# Designing a minibinder for a DUF6966 domain, one swap at a time

Target, a DUF6966 domain-containing protein from Actinomycetes: MKPEDVRDDVARLAELLGEAVTLLERYGETRWASLLSASKRELLAGDAHGLLRLQNAFGGMGSLNDLLIMEANGHPVQRDDERNVNERLTALRSEISQLARKPSFDA

Starting binder, a 70-residue minibinder: PPPPKTREGRLRMRLREAQRLLRETLAVIAAHGGPGATATDRWFERFFKSLIRILRRLIREERRRVARAA

The two are predicted to dock like this:
Amino acid sequence: MKPEDVRDDVARLAELLGEAVTLLERYGETRWASLLSASKRELLAGDAHGLLRLQNAFGGMGSLNDLLIMEANGHPVQRDDERNVNERLTALRSEISQLARKPSFDA
Amino acid sequence: PPPPKTREGRLRMRLREAQRLLRETLAVIAAHGGPGATATDRWFERFFKSLIRILRRLIREERRRVARAA
């Protein structure tokens, strides 16, 4: 693996994090949005703590993996949009998790 | 070869890879003549240095966790 491969993975990760932040802010998840935004800033600045922050975000009960955007949960989403929003959220966090767990980043 | 079976072993494998990538980055910086190193080269240097620091800390923590469980 070359350094530029790591940089390309970080760039893709930052892009996905930006999309996730936009979605989370749109639907009222301000704390998760702040956390991912901080991770994005750290990664773009060349600070690998952004990776650790992401790994912690996907660990444990009540983590980002458990999040559902639903009117019933108090989110500002119309019921008709819930499936589409959650499908997009699932796709985003799946790809983010995959990149954050590549051999060069994860144990 | 199969990946290490212990968490400490996997962390040490990641540490060796990060150290190799840092060495490659420093070689690129040296080839650019030092003052000619790009912002991108310096980004790689910062990133791999921070990753190495994190991995060393995680290894120390894992060793302590295993020692307490024994």

Where does the binder sit? Two of its helices cover a patch built from three stretches of the target: the N-terminal segment from Met1 to Val10, the stretch from Leu43 to Leu52, and the C-terminal tail around Pro103 to Ala107. The patch is mostly greasy, with a positive charge at Arg7 and exposed backbone around Leu43 to Ala48 and along the tail.

How far can the results be trusted? All structures and outcomes here are computed; nothing has been measured. Each variant is compared with the parent, meaning the best design so far.

## Arg14His + Thr40Asp + Leu51Val

What happens when helix 1 swaps Arg14 for His, and helix 2 swaps Thr40 for Asp and Leu51 for Val?

The modelled interface improves, and this variant becomes the parent. Arg14 bonds through its side chain to the backbone of target Phe105 and Asp106, whereas His14 only packs against Ser104. Thr40 merely rests on target Arg7, while Asp40 forms a salt bridge with it, as opposite charges can. Val51 keeps Ala48 and adds Phe105. The three swaps arrive together, so none can claim the gain.

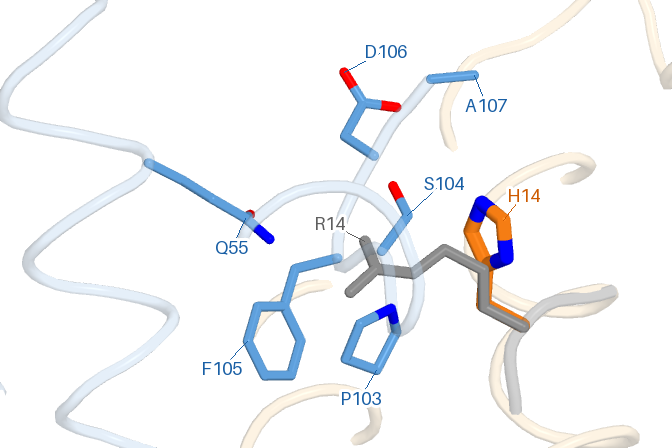
Arg14His with target residues Pro103 to Ala107 and Gln55; the old side chain is gray, the new one orange and the target blue. Dashes in these pictures mark polar contacts in a single prediction; only those that persist from model to model count as bonds in the text.

## His14Arg + Asp40Glu + Ile54Tyr

Can Arg return at 14 while Glu replaces Asp40 and Tyr replaces Ile54, further along helix 2?

The combination is predicted to be strongly deleterious, so the parent stays. Arg14 bonds to the backbone of Asp106, and Glu40 keeps the salt bridge with target Arg7. Tyr54 still touches Ala48 and His49 but loses Phe105, and the binder's Arg10 loses its salt bridge with Asp106. Tyr's bulk may suit this greasy spot poorly, though the trial cannot separate the three swaps.

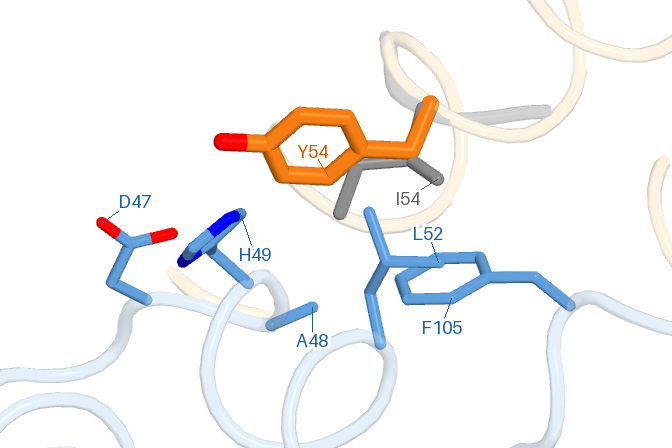
Ile54Tyr beside target residues Asp47, Ala48, His49, Leu52 and Phe105.

## Ile54Met

What if Ile54 alone becomes Met, another greasy side chain but a longer, more flexible one?

This swap is expected to hurt badly, and the parent is kept. Ile54 packs against Ala48, His49 and Phe105; Met54 holds Phe105 and reaches Leu52, but gives up the other two. Elsewhere, Arg10 loses its salt bridge with Asp106 and Glu24 its contact with Pro3. A plausible reading is that the compact, branched Ile fills this spot better.

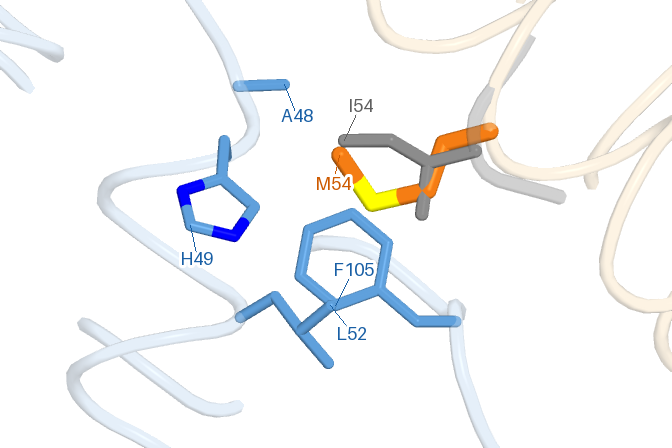
Ile54Met beside target residues Ala48, His49, Leu52 and Phe105.

## Val51Leu

Does position 51, in the middle of helix 2, prefer Val or the larger Leu of the starting design?

With Leu, the modelled interaction gets stronger, and the variant becomes the new parent. The contacts don't explain why. Leu51 keeps Ala48 but drops Phe105, which Leu55 also loses, and Arg10 trades its salt bridge with Asp106 for packing against Ala107. The binder's Arg7 reaches Ala107 too.

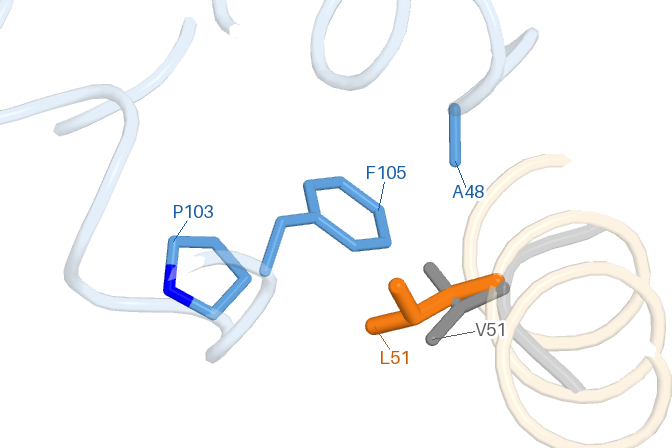
Val51Leu beside target residues Ala48, Pro103 and Phe105.

## Leu51Phe

If Leu works at 51, how does a bulkier, aromatic Phe do?

It is expected to reduce affinity, and the parent remains. Phe51 touches both Ala48 and Phe105, and His14 gains a side-chain bond to the backbone of Asp106. Against that, Ile54 loses Phe105, and the binder's Arg7 and Arg10 both lose Ala107. The larger ring may crowd out its neighbors, so that its own extra contact does not pay.

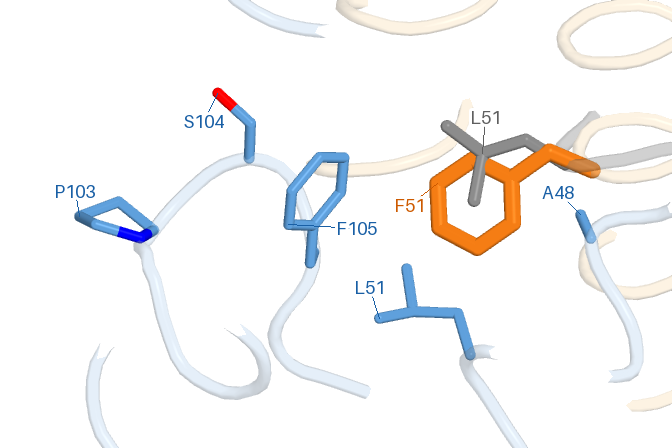
Leu51Phe beside target residues Ala48, Leu51, Pro103, Ser104 and Phe105.

## Leu11Tyr + Glu24Ile + Trp43Asn

What follows when helix 1 takes Tyr for Leu11 and Ile for Glu24, while helix 2 takes Asn for Trp43?

The modelled interface deteriorates severely: the binder no longer has a trustworthy placement, and the parent stands. In the parent, Glu24 rests on Pro3, while Trp43 covers target Arg7, Val10 and Gly46 and bonds through its side chain to the backbone of Leu43 and Leu44. Small, polar Asn cannot supply that broad greasy surface, a likely part of the problem, but the blame cannot be divided among the three.

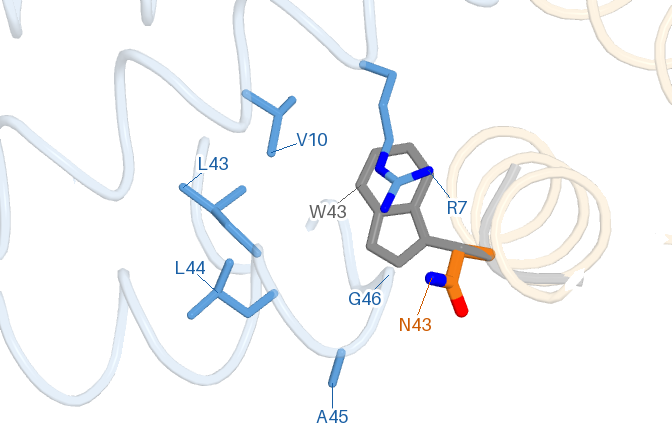
Trp43Asn, laid onto the earlier design's pose, with target residues Arg7, Val10 and Leu43 to Gly46.

## Arg10Met

Is the charge on Arg10, near the start of helix 1, worth keeping, or will uncharged Met serve?

Met is predicted to be deleterious, and the parent keeps its Arg. The contacts offer no clear reason: both side chains pack against Ala107, and Leu55 even gains Phe105 in the variant. Losing a positive charge close to acidic Asp106 may matter, but that is only a possibility.

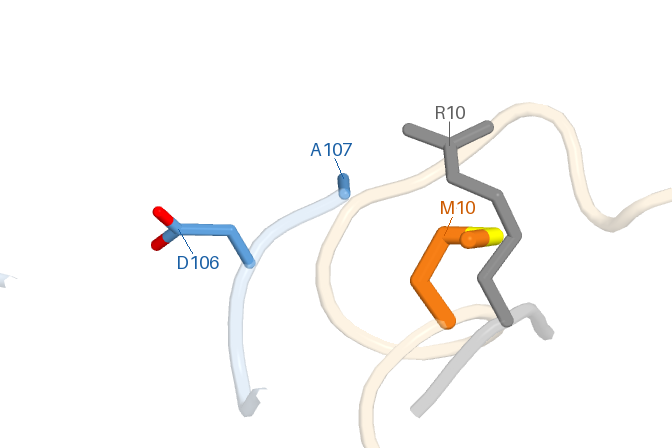
Arg10Met beside target residues Asp106 and Ala107.

## Phe47Tyr + Ile54Thr + Leu58Tyr

Can three greasy positions on helix 2 accept hydroxyl groups, with Tyr at 47, Thr at 54 and Tyr at 58?

Together they are expected to hurt greatly; the predicted complex loses its defined arrangement, and the parent is unchanged. There, Phe47 nestles among Val6, Val10, Gly46 and Ala48, Ile54 covers Ala48, His49 and Phe105, and Leu58 touches Phe105. Adding polarity to such greasy surroundings is a reasonable suspect, with no way to say which swap matters most.

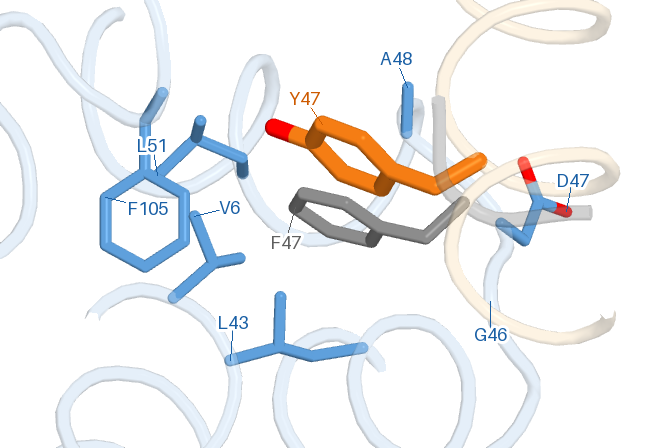
Phe47Tyr with target residues Val6, Leu43, Gly46, Asp47, Ala48, Leu51 and Phe105.

## Phe44Glu

What does helix 2 gain or lose if aromatic Phe44 becomes acidic Glu?

The swap is expected to enhance affinity, and it is carried forward in a new parent. Phe44 packs against Pro3, Glu4 and Arg7 of the target. Glu44 keeps Pro3 and Arg7, adding a salt bridge to the latter. Opposite charge probably suits Arg7 better than a greasy ring does. Nearby, Asp40 now also packs against Arg7, and the binder's Arg46 against Gly46.

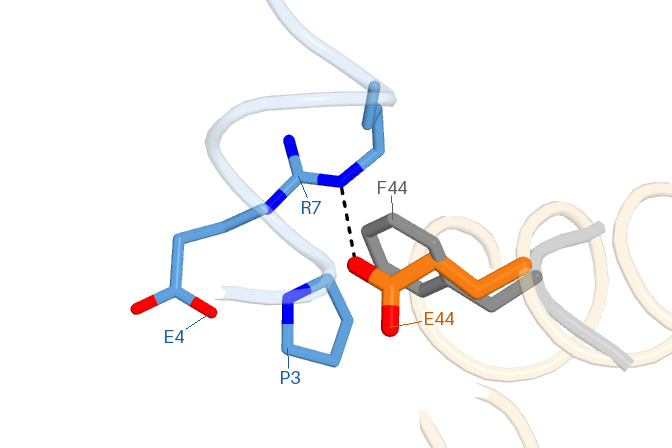
Phe44Glu beside target residues Pro3, Glu4 and Arg7.

## His14Leu

Does helix 1 need a polar side chain at 14, or will Leu do?

The swap is predicted to be neutral, so the parent is retained. His14 packs against Ser104 and bonds to its backbone; Leu14 gives that up for light touches on Phe105, Asp106 and Ala107, and Ile54 loses Phe105. The tail contact at 14 seems to carry little weight.

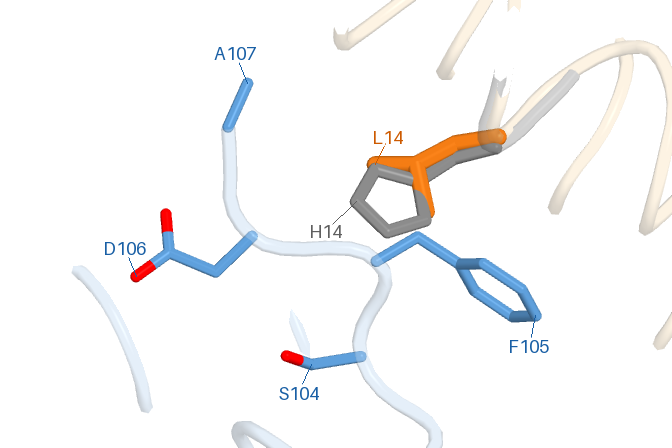
His14Leu beside target residues Ser104, Phe105, Asp106 and Ala107.

## Trp43Met

Can Met, greasy but not aromatic, stand in for Trp43 on helix 2?

The modelled interaction gets much weaker, and the parent keeps its Trp. Trp43 packs on target Arg7, Val10 and Gly46 and bonds to the backbone of Leu43 and Leu44. Met43 only grazes Leu43, Leu44 and Gly46. Asp40 also loses its salt bridge with Arg7. Met has neither Trp's broad ring nor its hydrogen-bonding group, which fits the size of the drop.

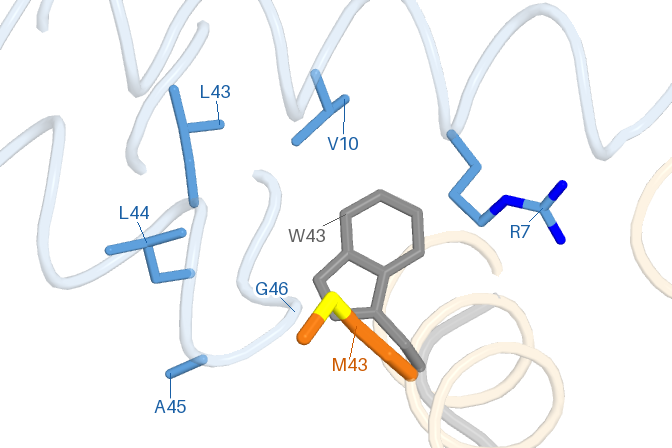
Trp43Met with target residues Arg7, Val10 and Leu43 to Gly46.

## His14Arg

How does the long, charged Arg compare with His at 14 when nothing else changes?

No real difference is predicted, and the parent stays. Arg14 packs against Asp106, while His14's bond and packing at Ser104 disappear. One modest tail contact appears to replace another.

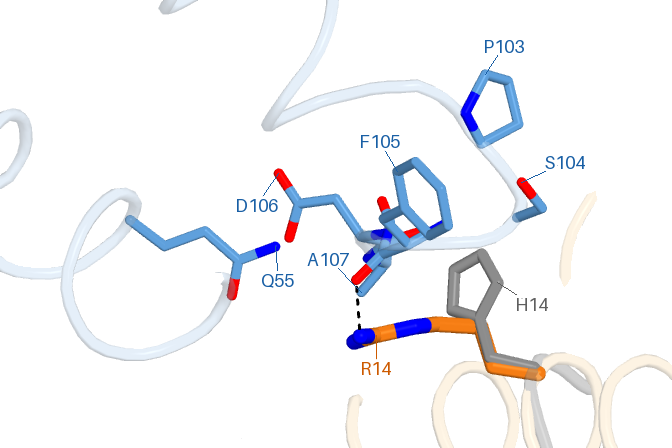
His14Arg with target residues Gln55 and Pro103 to Ala107.

## Glu44Asp + Ile54Val + Arg57Tyr

What if helix 2 shortens Glu44 to Asp, trims Ile54 to Val and exchanges Arg57 for Tyr?

The modelled interface holds about level, so the parent is kept. Asp44 retains the salt bridge with target Arg7 but loses Pro3. Val54 keeps Ala48 and His49 but loses Phe105. Tyr57 packs on Leu52, which Arg57 only brushes. Gains and losses may offset one another, but the separate effects stay hidden.

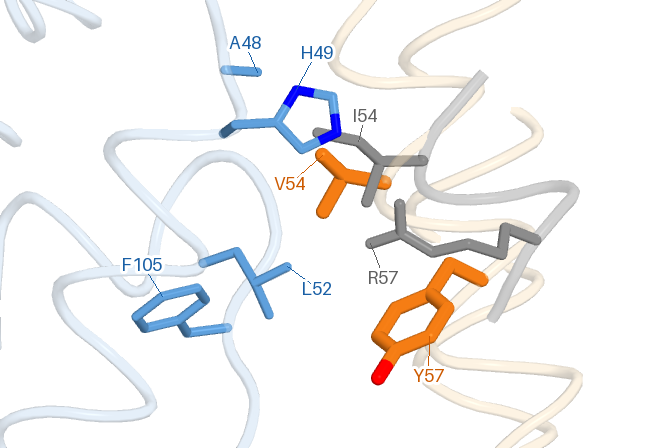
Ile54Val and Arg57Tyr beside target residues Ala48, His49, Leu52 and Phe105.

## Arg46Lys + Ser50Thr + Leu58Tyr

Will helix 2 accept Lys for Arg46, Thr for Ser50 and Tyr for Leu58?

The trio is predicted to be highly deleterious, leaving no dependable binding pose, and the parent remains. In it, Arg46 and Ser50 bond through their side chains to the backbone of Ala45 and Ala48, and Leu58 packs against Phe105. Even the mild swaps, Lys for Arg and Thr for Ser, alter groups that hold the target's backbone, but the culprit cannot be singled out.

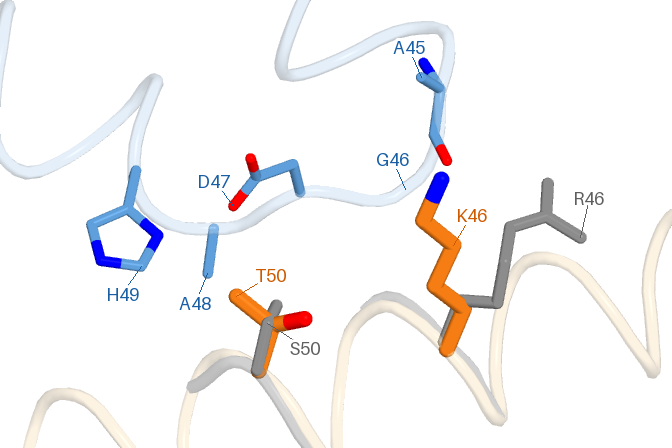
Arg46Lys and Ser50Thr, laid onto the earlier design's pose, with target residues Ala45 to His49.

## Arg46Met

And Arg46 by itself, changed to uncharged Met?

This is expected to hurt severely: the model can no longer place the binder with confidence, and the parent is untouched. Arg46 bonds to the backbone of Ala45 and packs on Gly46. Met's side chain cannot donate a hydrogen bond, so losing that anchor is a likely cause.

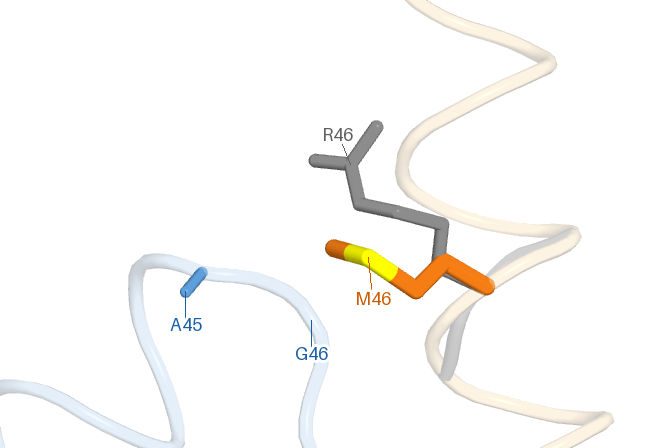
Arg46Met, laid onto the earlier design's pose, with target residues Ala45 and Gly46.

## Glu17Arg

What does reversing the charge at 17, on helix 1, do?

Affinity is expected to stay about the same, and the parent is not replaced. Glu17 just grazes Met1, whereas Arg17 bonds to the backbone of Pro103 and packs on Pro103 and Ser104. In exchange, His14 shifts from Ser104 to Pro103 and the binder's Leu51 loses Phe105. That rearrangement may cancel the benefit.

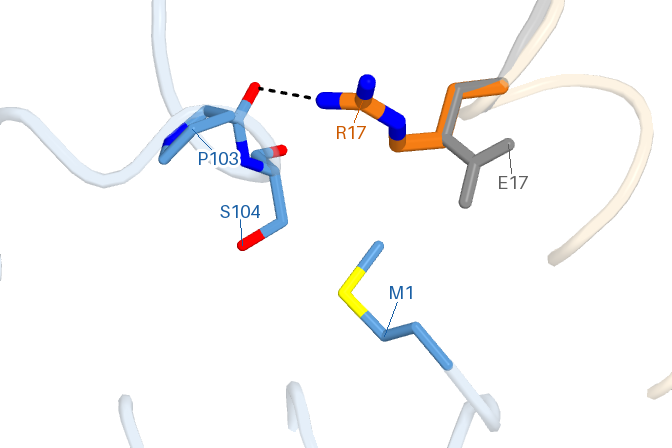
Glu17Arg beside target residues Met1, Pro103 and Ser104.

## Glu24Met + Phe48Tyr + Ile54Met

Can Met replace Glu24 and Ile54 while Tyr replaces Phe48?

The modelled interface deteriorates sharply, without a reliable pose, and the parent stays. There, Glu24 touches Pro3, Phe48 packs against Pro3 and Val6, and Ile54 covers Ala48, His49 and Phe105. Ile54Met was also strongly unfavorable alone, in an earlier parent, so it may contribute; the other two remain unresolved.

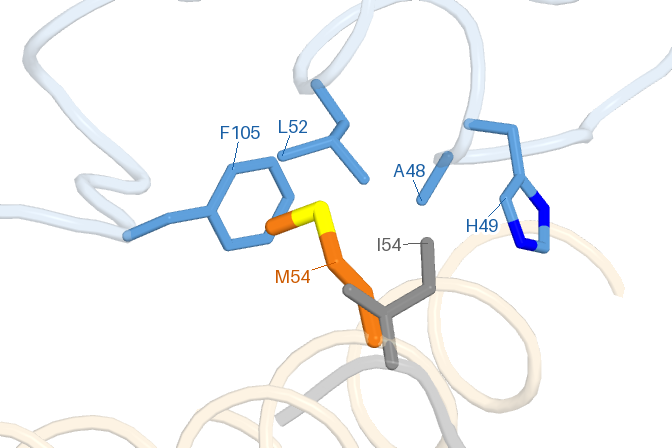
Ile54Met, laid onto the earlier design's pose, with target residues Ala48, His49, Leu52 and Phe105.

## Arg20Asn + Glu44Gln + Ile54Asn

What if Arg20, Glu44 and Ile54 all give way to neutral, polar side chains: Asn, Gln and Asn?

A large loss of affinity is expected, again with no convincing placement, and the parent holds. It has Arg20 bonding to the backbone of Met1, Glu44 in its salt bridge with target Arg7, and Ile54 on its greasy patch. Gln cannot form that salt bridge, and Asn is a poor greasy filler, but the shares of blame are unknown.

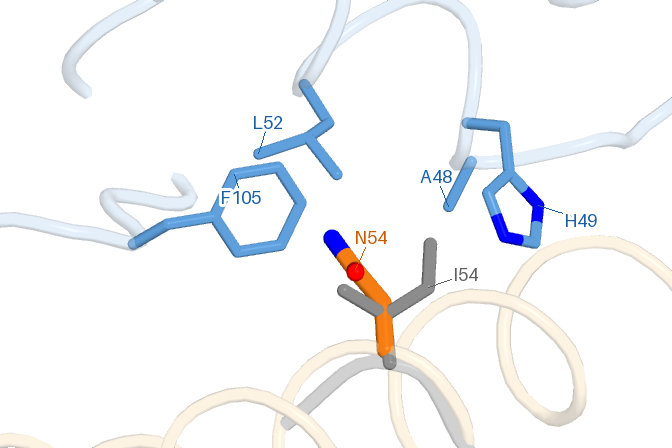
Ile54Asn, laid onto the earlier design's pose, with target residues Ala48, His49, Leu52 and Phe105.

## The best design

Which design comes out on top? It is the Phe44Glu variant, predicted to be far better than the start. It differs from the starting binder by Arg14His, Thr40Asp and Phe44Glu, with Leu back at 51.

Final binder: PPPPKTREGRLRMHLREAQRLLRETLAVIAAHGGPGATADDRWEERFFKSLIRILRRLIREERRRVARAA

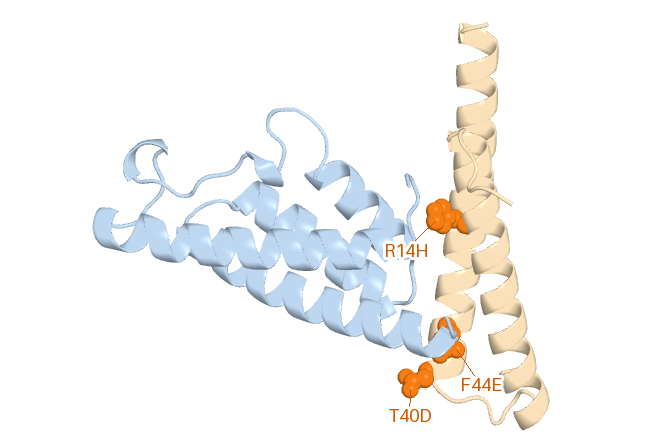
The whole final complex, target pale blue and binder pale orange, with side chains that differ from the start as orange spheres.

## What this target wants from a binder

Which positions carry the interface? The predictions put most of the weight on helix 2. Position 43 favors Trp, which joins broad packing to backbone hydrogen bonds; Met alone fails there. Position 46 favors Arg to hold the backbone of Ala45; Met fails, and Lys fails in company. Position 44 favors Glu over Phe, facing target Arg7. Asp40 adds a second acidic partner, though its own benefit was never isolated.

Which greasy side chains fit? Leu at 51 is favored over both smaller Val and larger Phe. Ile at 54 is favored over Met, while Val is tolerated alongside other swaps. Phe47, Phe48 and Leu58 make sensible greasy contacts, but they were changed only in groups, so their individual importance is unproven.

Where is there freedom? Position 14 takes His, Leu or Arg with little predicted difference, and 17 accepts Glu or Arg. Position 10 is less forgiving, favoring Arg over Met.

What should be avoided? The predictions disfavor slimming down Trp43, removing the hydrogen-bonding side chain of Arg46 and putting Met at 54. They also caution against polar groups at the greasy positions of helix 2, though that evidence comes from combined swaps. A new contact is not proof of a gain: Phe51 and Arg17 both add some without improving the predicted result.